The target is a bacterial tRNA-specific adenosine deaminase.

Target sequence: MPIAAVVVAPDGRVIGQGVNRRESDSDPTAHAEILALREAGRVLGDWRLSGCTLAVTLEPCTMCAGATVLARVQRLVFGAFDDKAGAVGGLWDVVRDPRLNHNVEVVGGVREAQCSALLSTFFEERR

Starting binder sequence: QRKLSSKEFKKKVSKTYEAFASDVDDDDDLSDEEIMAKRALALAVAIVIDAVKREERRKKKKQ

Co-folded model of the target and the binder:
């Protein structure tokens, strides 16, 4: 699955990136977002990703949406909505819940058709 | 850590996007899976740029 994520610092540097590695790493949590968030934390030397933007090609699932909030990410940008597993408005919303103690700015559906096409092309080639 | 203006931020991120996109085109030893992963990474960078542009347009309309 060609899902990718990046973390961009307030100074414009990409300080984390990830692609899905569940199969290659035998790791059920190795989602693109998780890998990108972990790398960004190592680069900053801080678990708080203050002022950072997380961008991902497919709407985050519940695990990754929760991780985004816990990492204190300022902005979440995503491409395609996921009506089967998405947790930022697709199937659930765990990012904009008013009970949370951190608010994430959400910009969804960015280049949605292009992000969706990337996923569809991959599935067709692996018939 | 110096904060960038929206224009400077977009310019910095755009240079990164160009590097990611060029990397895919210049390496013919990649598997199909690696190519698709690199395309997805470039696209993830690109949507940051578009998100910032979208917010700038909204702010200008309010003025």
């Amino acid at each position: 699955m060609p899902i990718a994520a990046v973390v961009v610092a307030p100074d414009g540097r990409v300080i984390g990136q990830g692609v899905n590695r569940r199969e290659s790493d035998s790791d059920p949590t190795a989602h693109a977002e998780i890998l990108a968030l972990r790398e960004a934390g190592r680069v900053l030397g801080d678990w708080r990703l203050s002022g950072c933007t997380l961008a991902v090609t497919l709407e985050p699932c519940t695990m990754c949406a929760g991780a985004t909030v816990l990492a204190r990410v300022q902005r979440l940008v995503f491409g395609a909505f996921d009506d089967k597993a998405g947790a930022v408005g697709g199937l659930w919303d765990v990012v904009r819940d008013p009970r949370l103690n951190h608010n994430v700015e959400v910009v969804g559906g960015v280049r949605e058709a292009q992000c969706s096409a990337l996923l569809s092309t991959f599935f067709e080639e692996r018939r | 850590q110096r904060k960038l203006s929206s224009k400077e931020f977009k310019k910095k991120v755009s240079k990164t996007y160009e590097a990611f996109a060029s990397d895919v085109d210049d390496d013919d030893d990649l598997s199909d899976e690696e190519i698709m992963a690199k395309r997805a990474l470039a696209l993830a960078v690109a949507i940051v740029i578009d998100a910032v542009k979208r917010e700038e347009r909204r702010k200008k309309k309010k003025q």

All structures and binding changes described here are a computer model's predictions, not experimental observations.

What happens when the starting binder receives A40V+L41Y+D50W? The predicted effect is strongly negative. Originally, the binder's second helix sets A40 against target P2 and A4, sets L41 against target A4, Q17 and V19, and pairs D50 with target R111 in a salt bridge. The variant cannot be placed reliably, so its contacts are unknown. Crowding and the loss of a charge are both plausible causes.

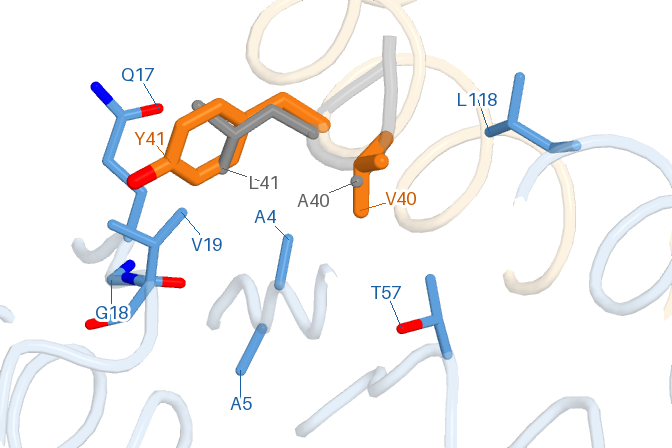
Binder swaps L41Y and A40V near target A4, Q17 and V19, with old side chains gray, new ones orange and target residues blue. Dashes in these pictures mark polar contacts in a single prediction; only those that persist from model to model count as bonds in the text.

How does L4V+F9M+A51V compare with the start? Its predicted effect is neutral, and the swaps are dropped. Binder V4, in the opening loop, stays against target D11 and adds a backbone hydrogen bond to target P10. In the first helix, M9 loses the phenylalanine's contact with target V8. In the second, V51 keeps target V77 and trades V107 for R75 and V110. Gains and losses may cancel.

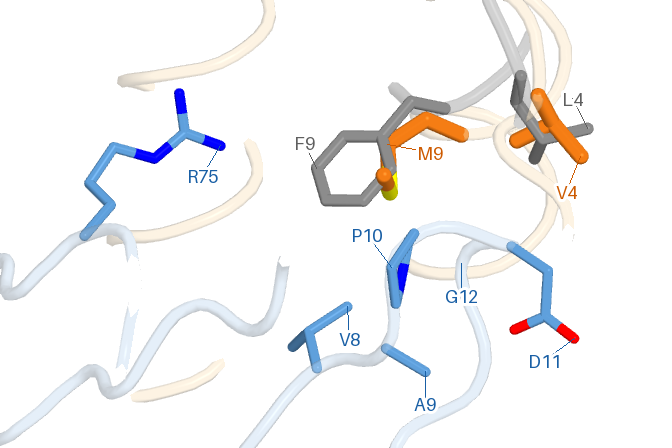
Binder swaps F9M and L4V beside target V8, P10, D11 and G12.

What does S6L+A40S+A46G do to the starting binder? The prediction is essentially unchanged. Binder L6 only grazes target R75. S40 gives up packing against target A4 but hydrogen-bonds to the backbone of target P2, while the backbone of binder G46 hydrogen-bonds to target R111. Position 40 seems able to accept a polar side chain if it is small.

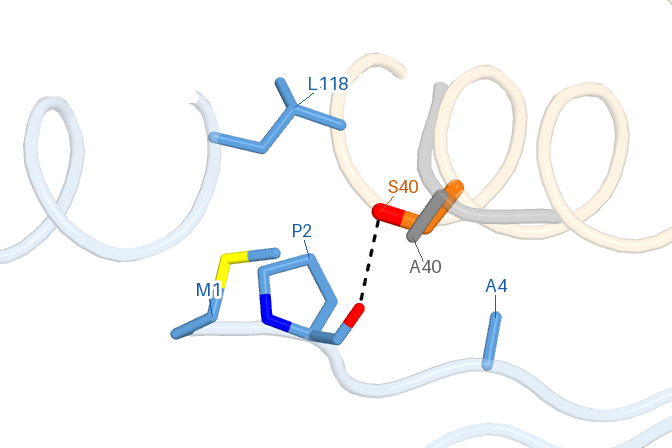
Binder swap A40S with target M1, P2, A4 and L118.

How does the start respond to L43P+A46E+I47A, all in its second helix? The predicted effect is negative and large. Binder L43 lay against target T57, Q114 and C115, of which proline keeps only Q114. Binder I47 reached target A55, V77, F78, V110 and R111, of which alanine keeps only V110. E46 gains a salt bridge to target R111, but the binder shifts position. Lost hydrophobic packing probably matters, and proline may also distort the helix.

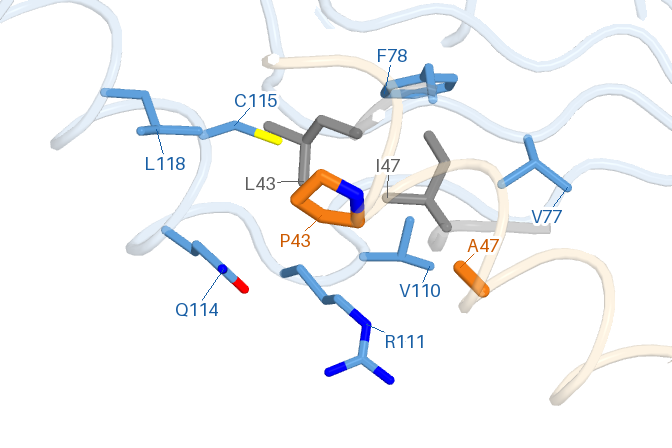
Binder swaps I47A and L43P near target V77, V110, Q114 and C115.

What follows from L43D+I47T+A51M? A strongly negative effect is predicted, and the model finds no dependable arrangement for the complex. Aspartate puts a charge where binder L43 met target T57 and C115, and threonine offers less nonpolar surface than I47 did to target V77 and V110. Burying polar groups here is probably costly, although the longer side chain at binder position 51 could contribute too.

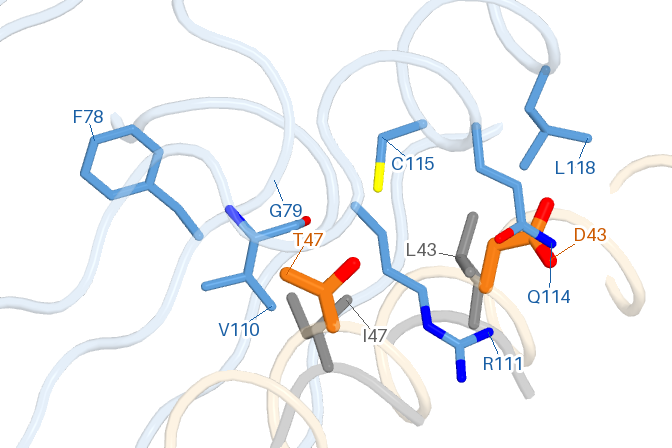
Binder swaps I47T and L43D, overlaid on the earlier design's pose, near target F78, V110, Q114 and C115.

Where does L41M+I47Y+V52L stand against the start? Its predicted effect is strongly negative. Binder M41 exchanges target V19 for V6, and L52, like the valine before it, merely brushes target R75. Y47 leaves target A55, V77 and R111 and reaches T57, G79 and C115. Farther away, binder K12 and V13 lose their packing with target G12, as does binder M36 with target L118. The bulky ring may change how both helices sit, but its role is not isolated.

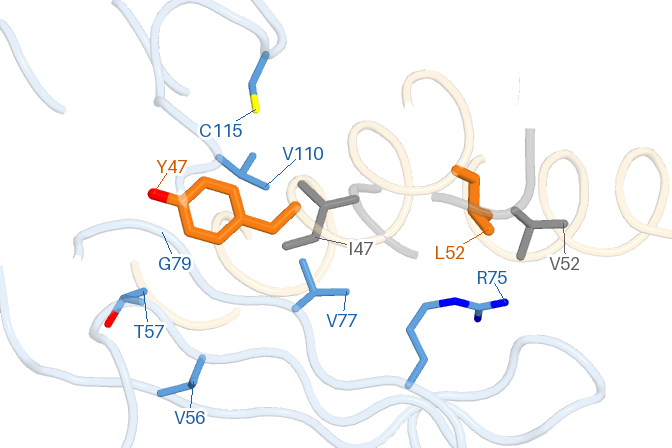
Binder swaps I47Y and V52L with target T57, R75, V77, V110 and C115.

What is the result of F20Q+L43Q+A44Y? The effect is predicted to be sharply negative, with no trustworthy bound structure. Glutamines replace the hydrophobic side chains that touched target Q17 (binder F20) and target T57, Q114 and C115 (binder L43). Binder A44 sat directly against target strand residues A5 and V6, where a tyrosine probably lacks room.

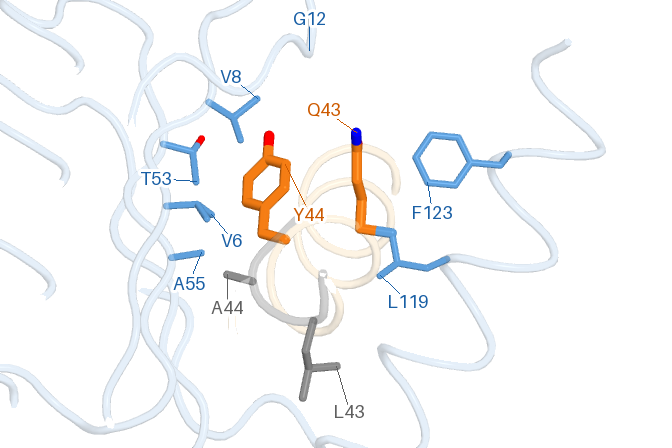
Binder swaps A44Y and L43Q with target V6, V8, T53 and A55.

How does the starting binder fare with S6L+V45L+A51V? The predicted effect is positive, and this becomes the best design so far. Binder L6 makes no lasting contact, and L45 rests on target V6 as the valine did. V51 keeps target V77 and V107 while adding R75 and V110, and binder E55 gains a salt bridge to target R75. Slightly larger hydrophobic side chains may fill this surface better. S6L and A51V each appeared in neutral designs, which hints at V45L or the combination without settling the credit.

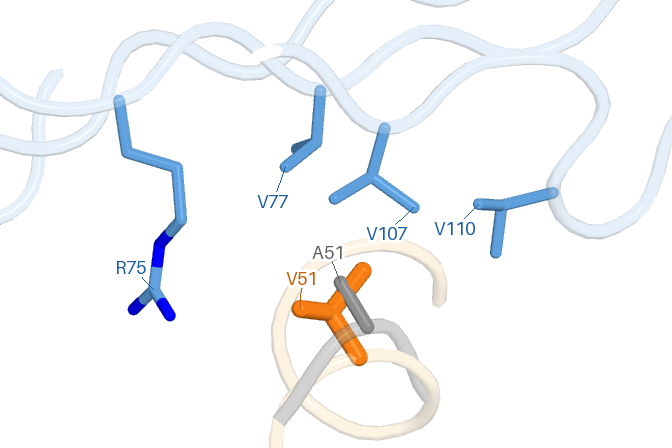
Binder swap A51V among target R75, V77, V107 and V110.

With those swaps carried forward, what does F9Y+F20I+A44V do? The predicted effect is neutral, so it is not adopted. Binder Y9 covers target V8, P10 and G12 just as phenylalanine did. I20 loses touch with target Q17, whereas V44 extends from target V6 to A5, A55 and V56. Valine apparently fits at position 44, and its extra packing may offset the loss at position 20.

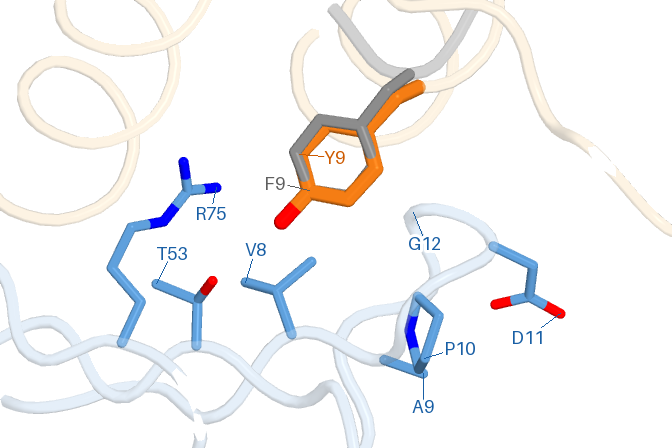
Binder swap F9Y beside target V8, P10 and G12.

What if the best design so far takes A44F+I47V+E55Y? The model predicts a large negative effect and cannot settle on a placement. Binder A44 had faced target V6, I47 had touched target T57, V77 and V110, and E55 had paired with target R75. As with tyrosine earlier, an aromatic ring at position 44 is likely too big, though shortening residue 47 and removing the charge at 55 may add to the cost.

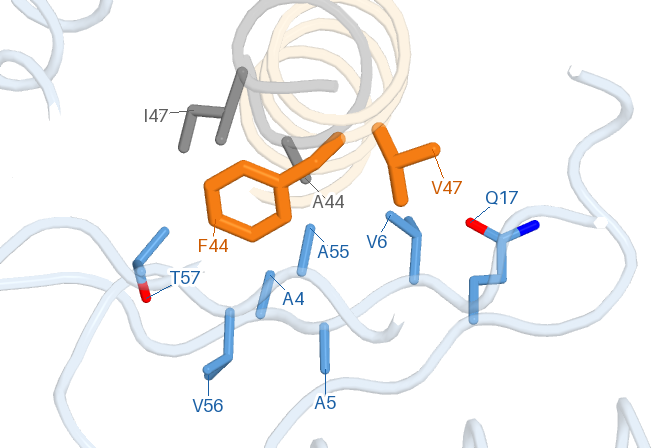
Binder swaps A44F and I47V near target A5, V6, A55 and T57.

How does L4I+A40V+A44L turn out? It has a negative predicted effect. Binder I4 retains target D11, V40 trades target P2 for L118, and binder L44 spreads beyond target V6 to A4, A5, A55, V56 and T57. Meanwhile, binder T16 and A37 lose target V14 and V19, respectively. Added bulk at positions 40 and 44 may prop the helix away from the target, so a side chain that touches more need not make a better design.

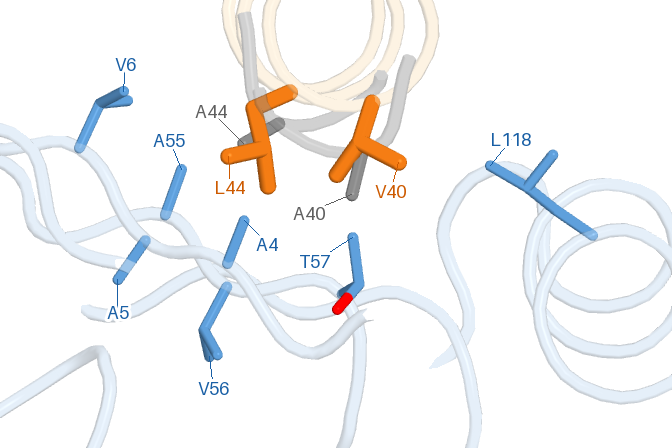
Binder swaps A44L and A40V with target A4, V6, A55, T57 and L118.

What comes of I47K+R54H+E55L? The predicted effect is heavily negative, and no reliable complex emerges. Lysine brings a charge to the largely nonpolar patch of target T57, V77 and V110 that binder I47 occupied, near the positive target R111. L55 cannot keep the salt bridge to target R75. Either could hurt, while binder R54 had only glancing contacts to lose.

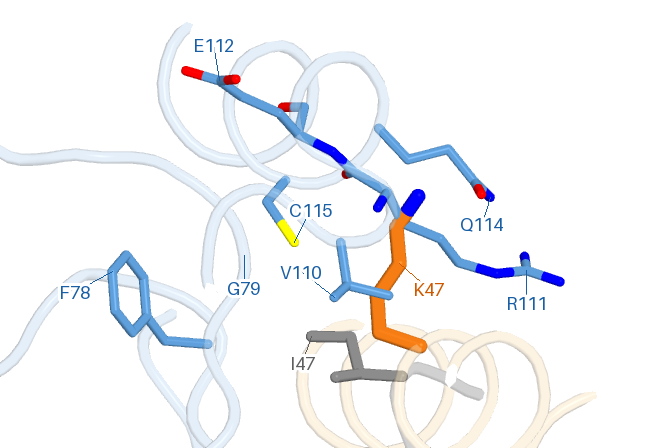
Binder swap I47K, overlaid on the earlier design's pose, near target F78, V110 and R111.

How does F9W+L45M+V51W compare with the best design so far? Here the predicted effect is negative. Binder W9 still lies against target V8 and G12 and hydrogen-bonds to the backbone of target A9 and P10, while M45 adds target V14. However, W51 loses target V110, and the salt bridge between binder E55 and target R75 disappears. Tryptophan may be too large for position 51, though the other swaps cannot be cleared.

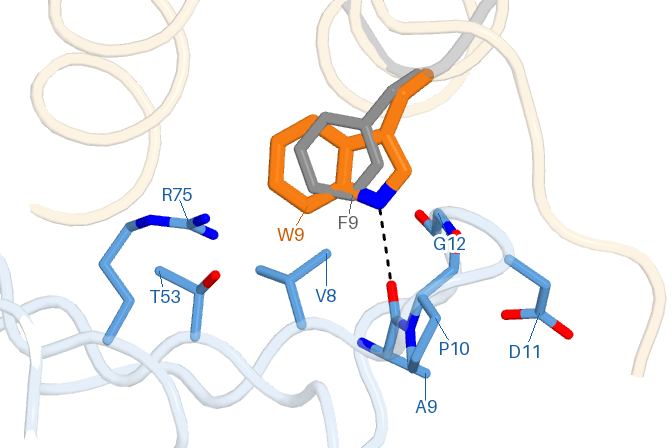
Binder swap F9W beside target V8, A9, P10 and G12.

What happens with L4V+F9Y+K12R? A positive effect is predicted, making this the best design so far. Binder V4 and Y9 preserve their predecessors' contacts. R12 keeps the lysine's hydrogen bond to the backbone of target D11 and adds a salt bridge to its side chain, and binder R2 gains a backbone hydrogen bond with the same residue. Arginine's broad charged group suits an exposed aspartate. Since L4V and F9Y appeared in neutral designs, K12R is a plausible contributor, but it is not tested alone.

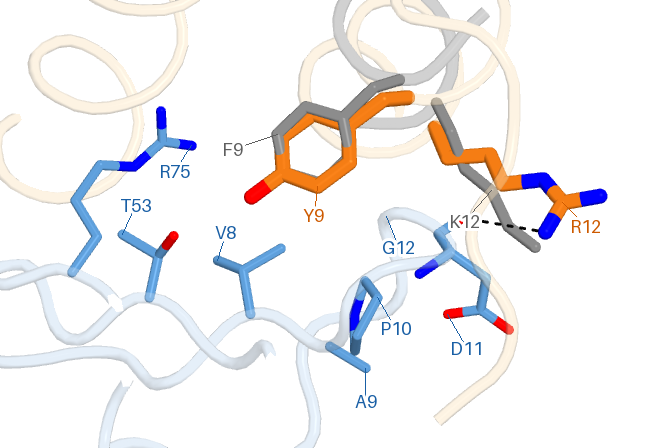
Binder swaps F9Y and K12R with target V8, P10, D11 and G12.

Building on that design, what does K7R+D28G+E55D change? The predicted effect is neutral, and the swaps are left out. Binder position 7, in the first helix, and position 28, in the connecting loop, have no persistent target contact before or after. D55 maintains the salt bridge to target R75, suggesting that charge matters more than length there.

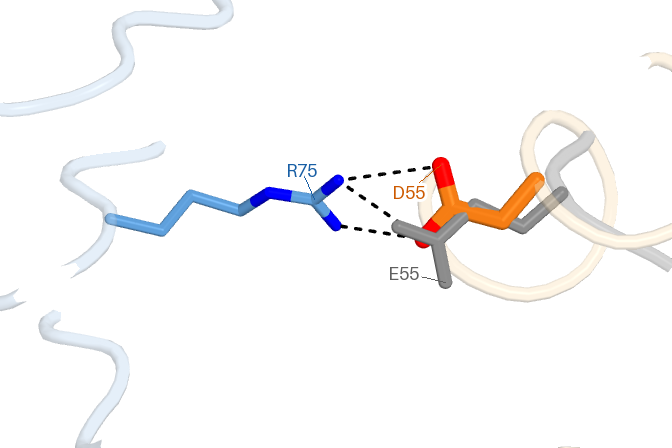
Binder swap E55D and target R75.

And how does S5P+A46G+E55D fare? It makes no appreciable difference to the prediction. Binder loop position 5 stays off the target as either serine or proline. G46 replaces alanine's packing against target R111 with a hydrogen bond from its backbone, perhaps an even trade, and D55 again pairs with target R75.

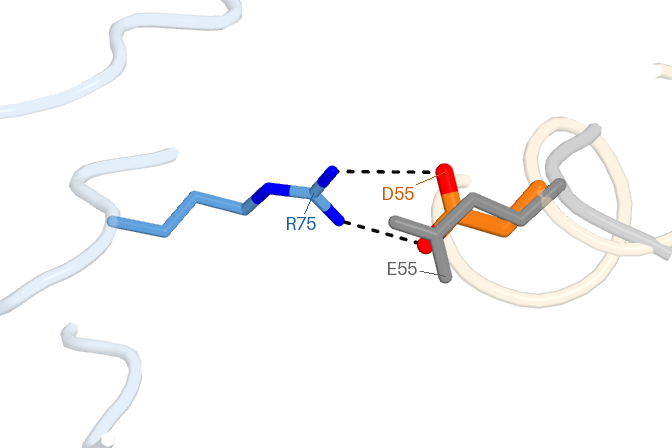
Target R75 beside binder swap E55D.

What is the effect of R2A+A21L+K60A? It is predicted to be neutral. Binder residue 2 hydrogen-bonds to target D11 through its backbone, so alanine can preserve the bond. Binder positions 21 and 60 do not steadily engage the target with either side chain, which probably explains their tolerance.

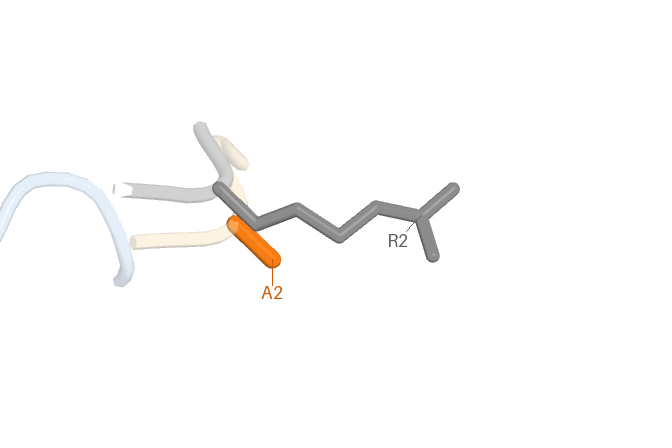
Binder swap R2A, with no target residue near enough to be drawn.

How does the best design so far respond to Y9K+R39F+A40Y? The predicted effect is strongly negative. Binder K9 only skims target P10 and G12, where tyrosine packed against both and V8. F39 keeps target L118, while Y40 trades target A4 for L118. Binder M36 loses target P2 and L118, and binder R2 loses its bond to target D11. Removing the ring at position 9 may loosen the hold on the target loop, while adding one at 40 may displace M36.

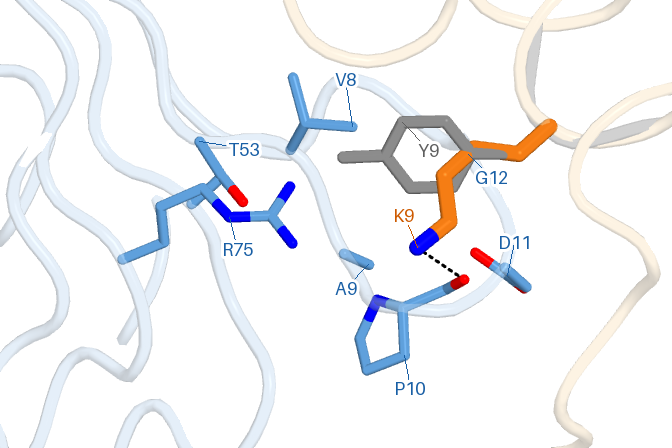
Binder swap Y9K near target V8, P10, D11 and G12.

The best design overall combines S6L+V45L+A51V with L4V+F9Y+K12R. Relative to the start, the predicted effect is strongly positive, and the interface is modelled with confidence.

Final binder sequence: QRKVSLKEYKKRVSKTYEAFASDVDDDDDLSDEEIMAKRALALALAIVIDVVKREERRKKKKQ

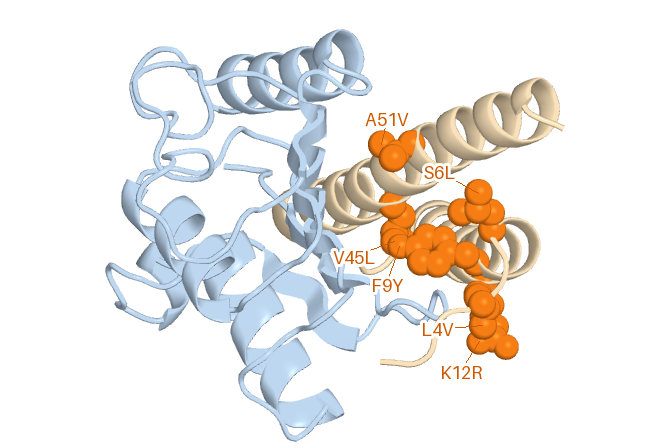
The whole final complex, with the target pale blue, the binder pale orange and side chains that differ from the start as orange spheres.

For this target, the predictions favor a hydrophobic helix face whose side chains are closely sized to the target's strands. Binder positions 40 and 44 should stay small: alanine serves at both, and serine at 40 or valine at 44 is tolerated. Medium aliphatic residues supply the surrounding packing, with binder L41 on target A4 and V19, L43 on target T57 and C115, L45 on target V6, V48 on target V8, and I47 and V51 on target V77 and V110. Acidic residues at binder positions 50 and 55 meet target R111 and R75. Around the target's P10 to G12 loop, the favored design offers tyrosine at binder position 9 and arginine at 12.

The predictions disfavor valine or tyrosine at binder position 40, leucine or aromatic rings at 44, proline or polar residues at 43, and every tested replacement of I47. Designs with lysine or tryptophan at 9, large residues at 51, or no acid at 50 or 55 also fare worse. Because the swaps come in groups, these preferences for individual positions remain inferences.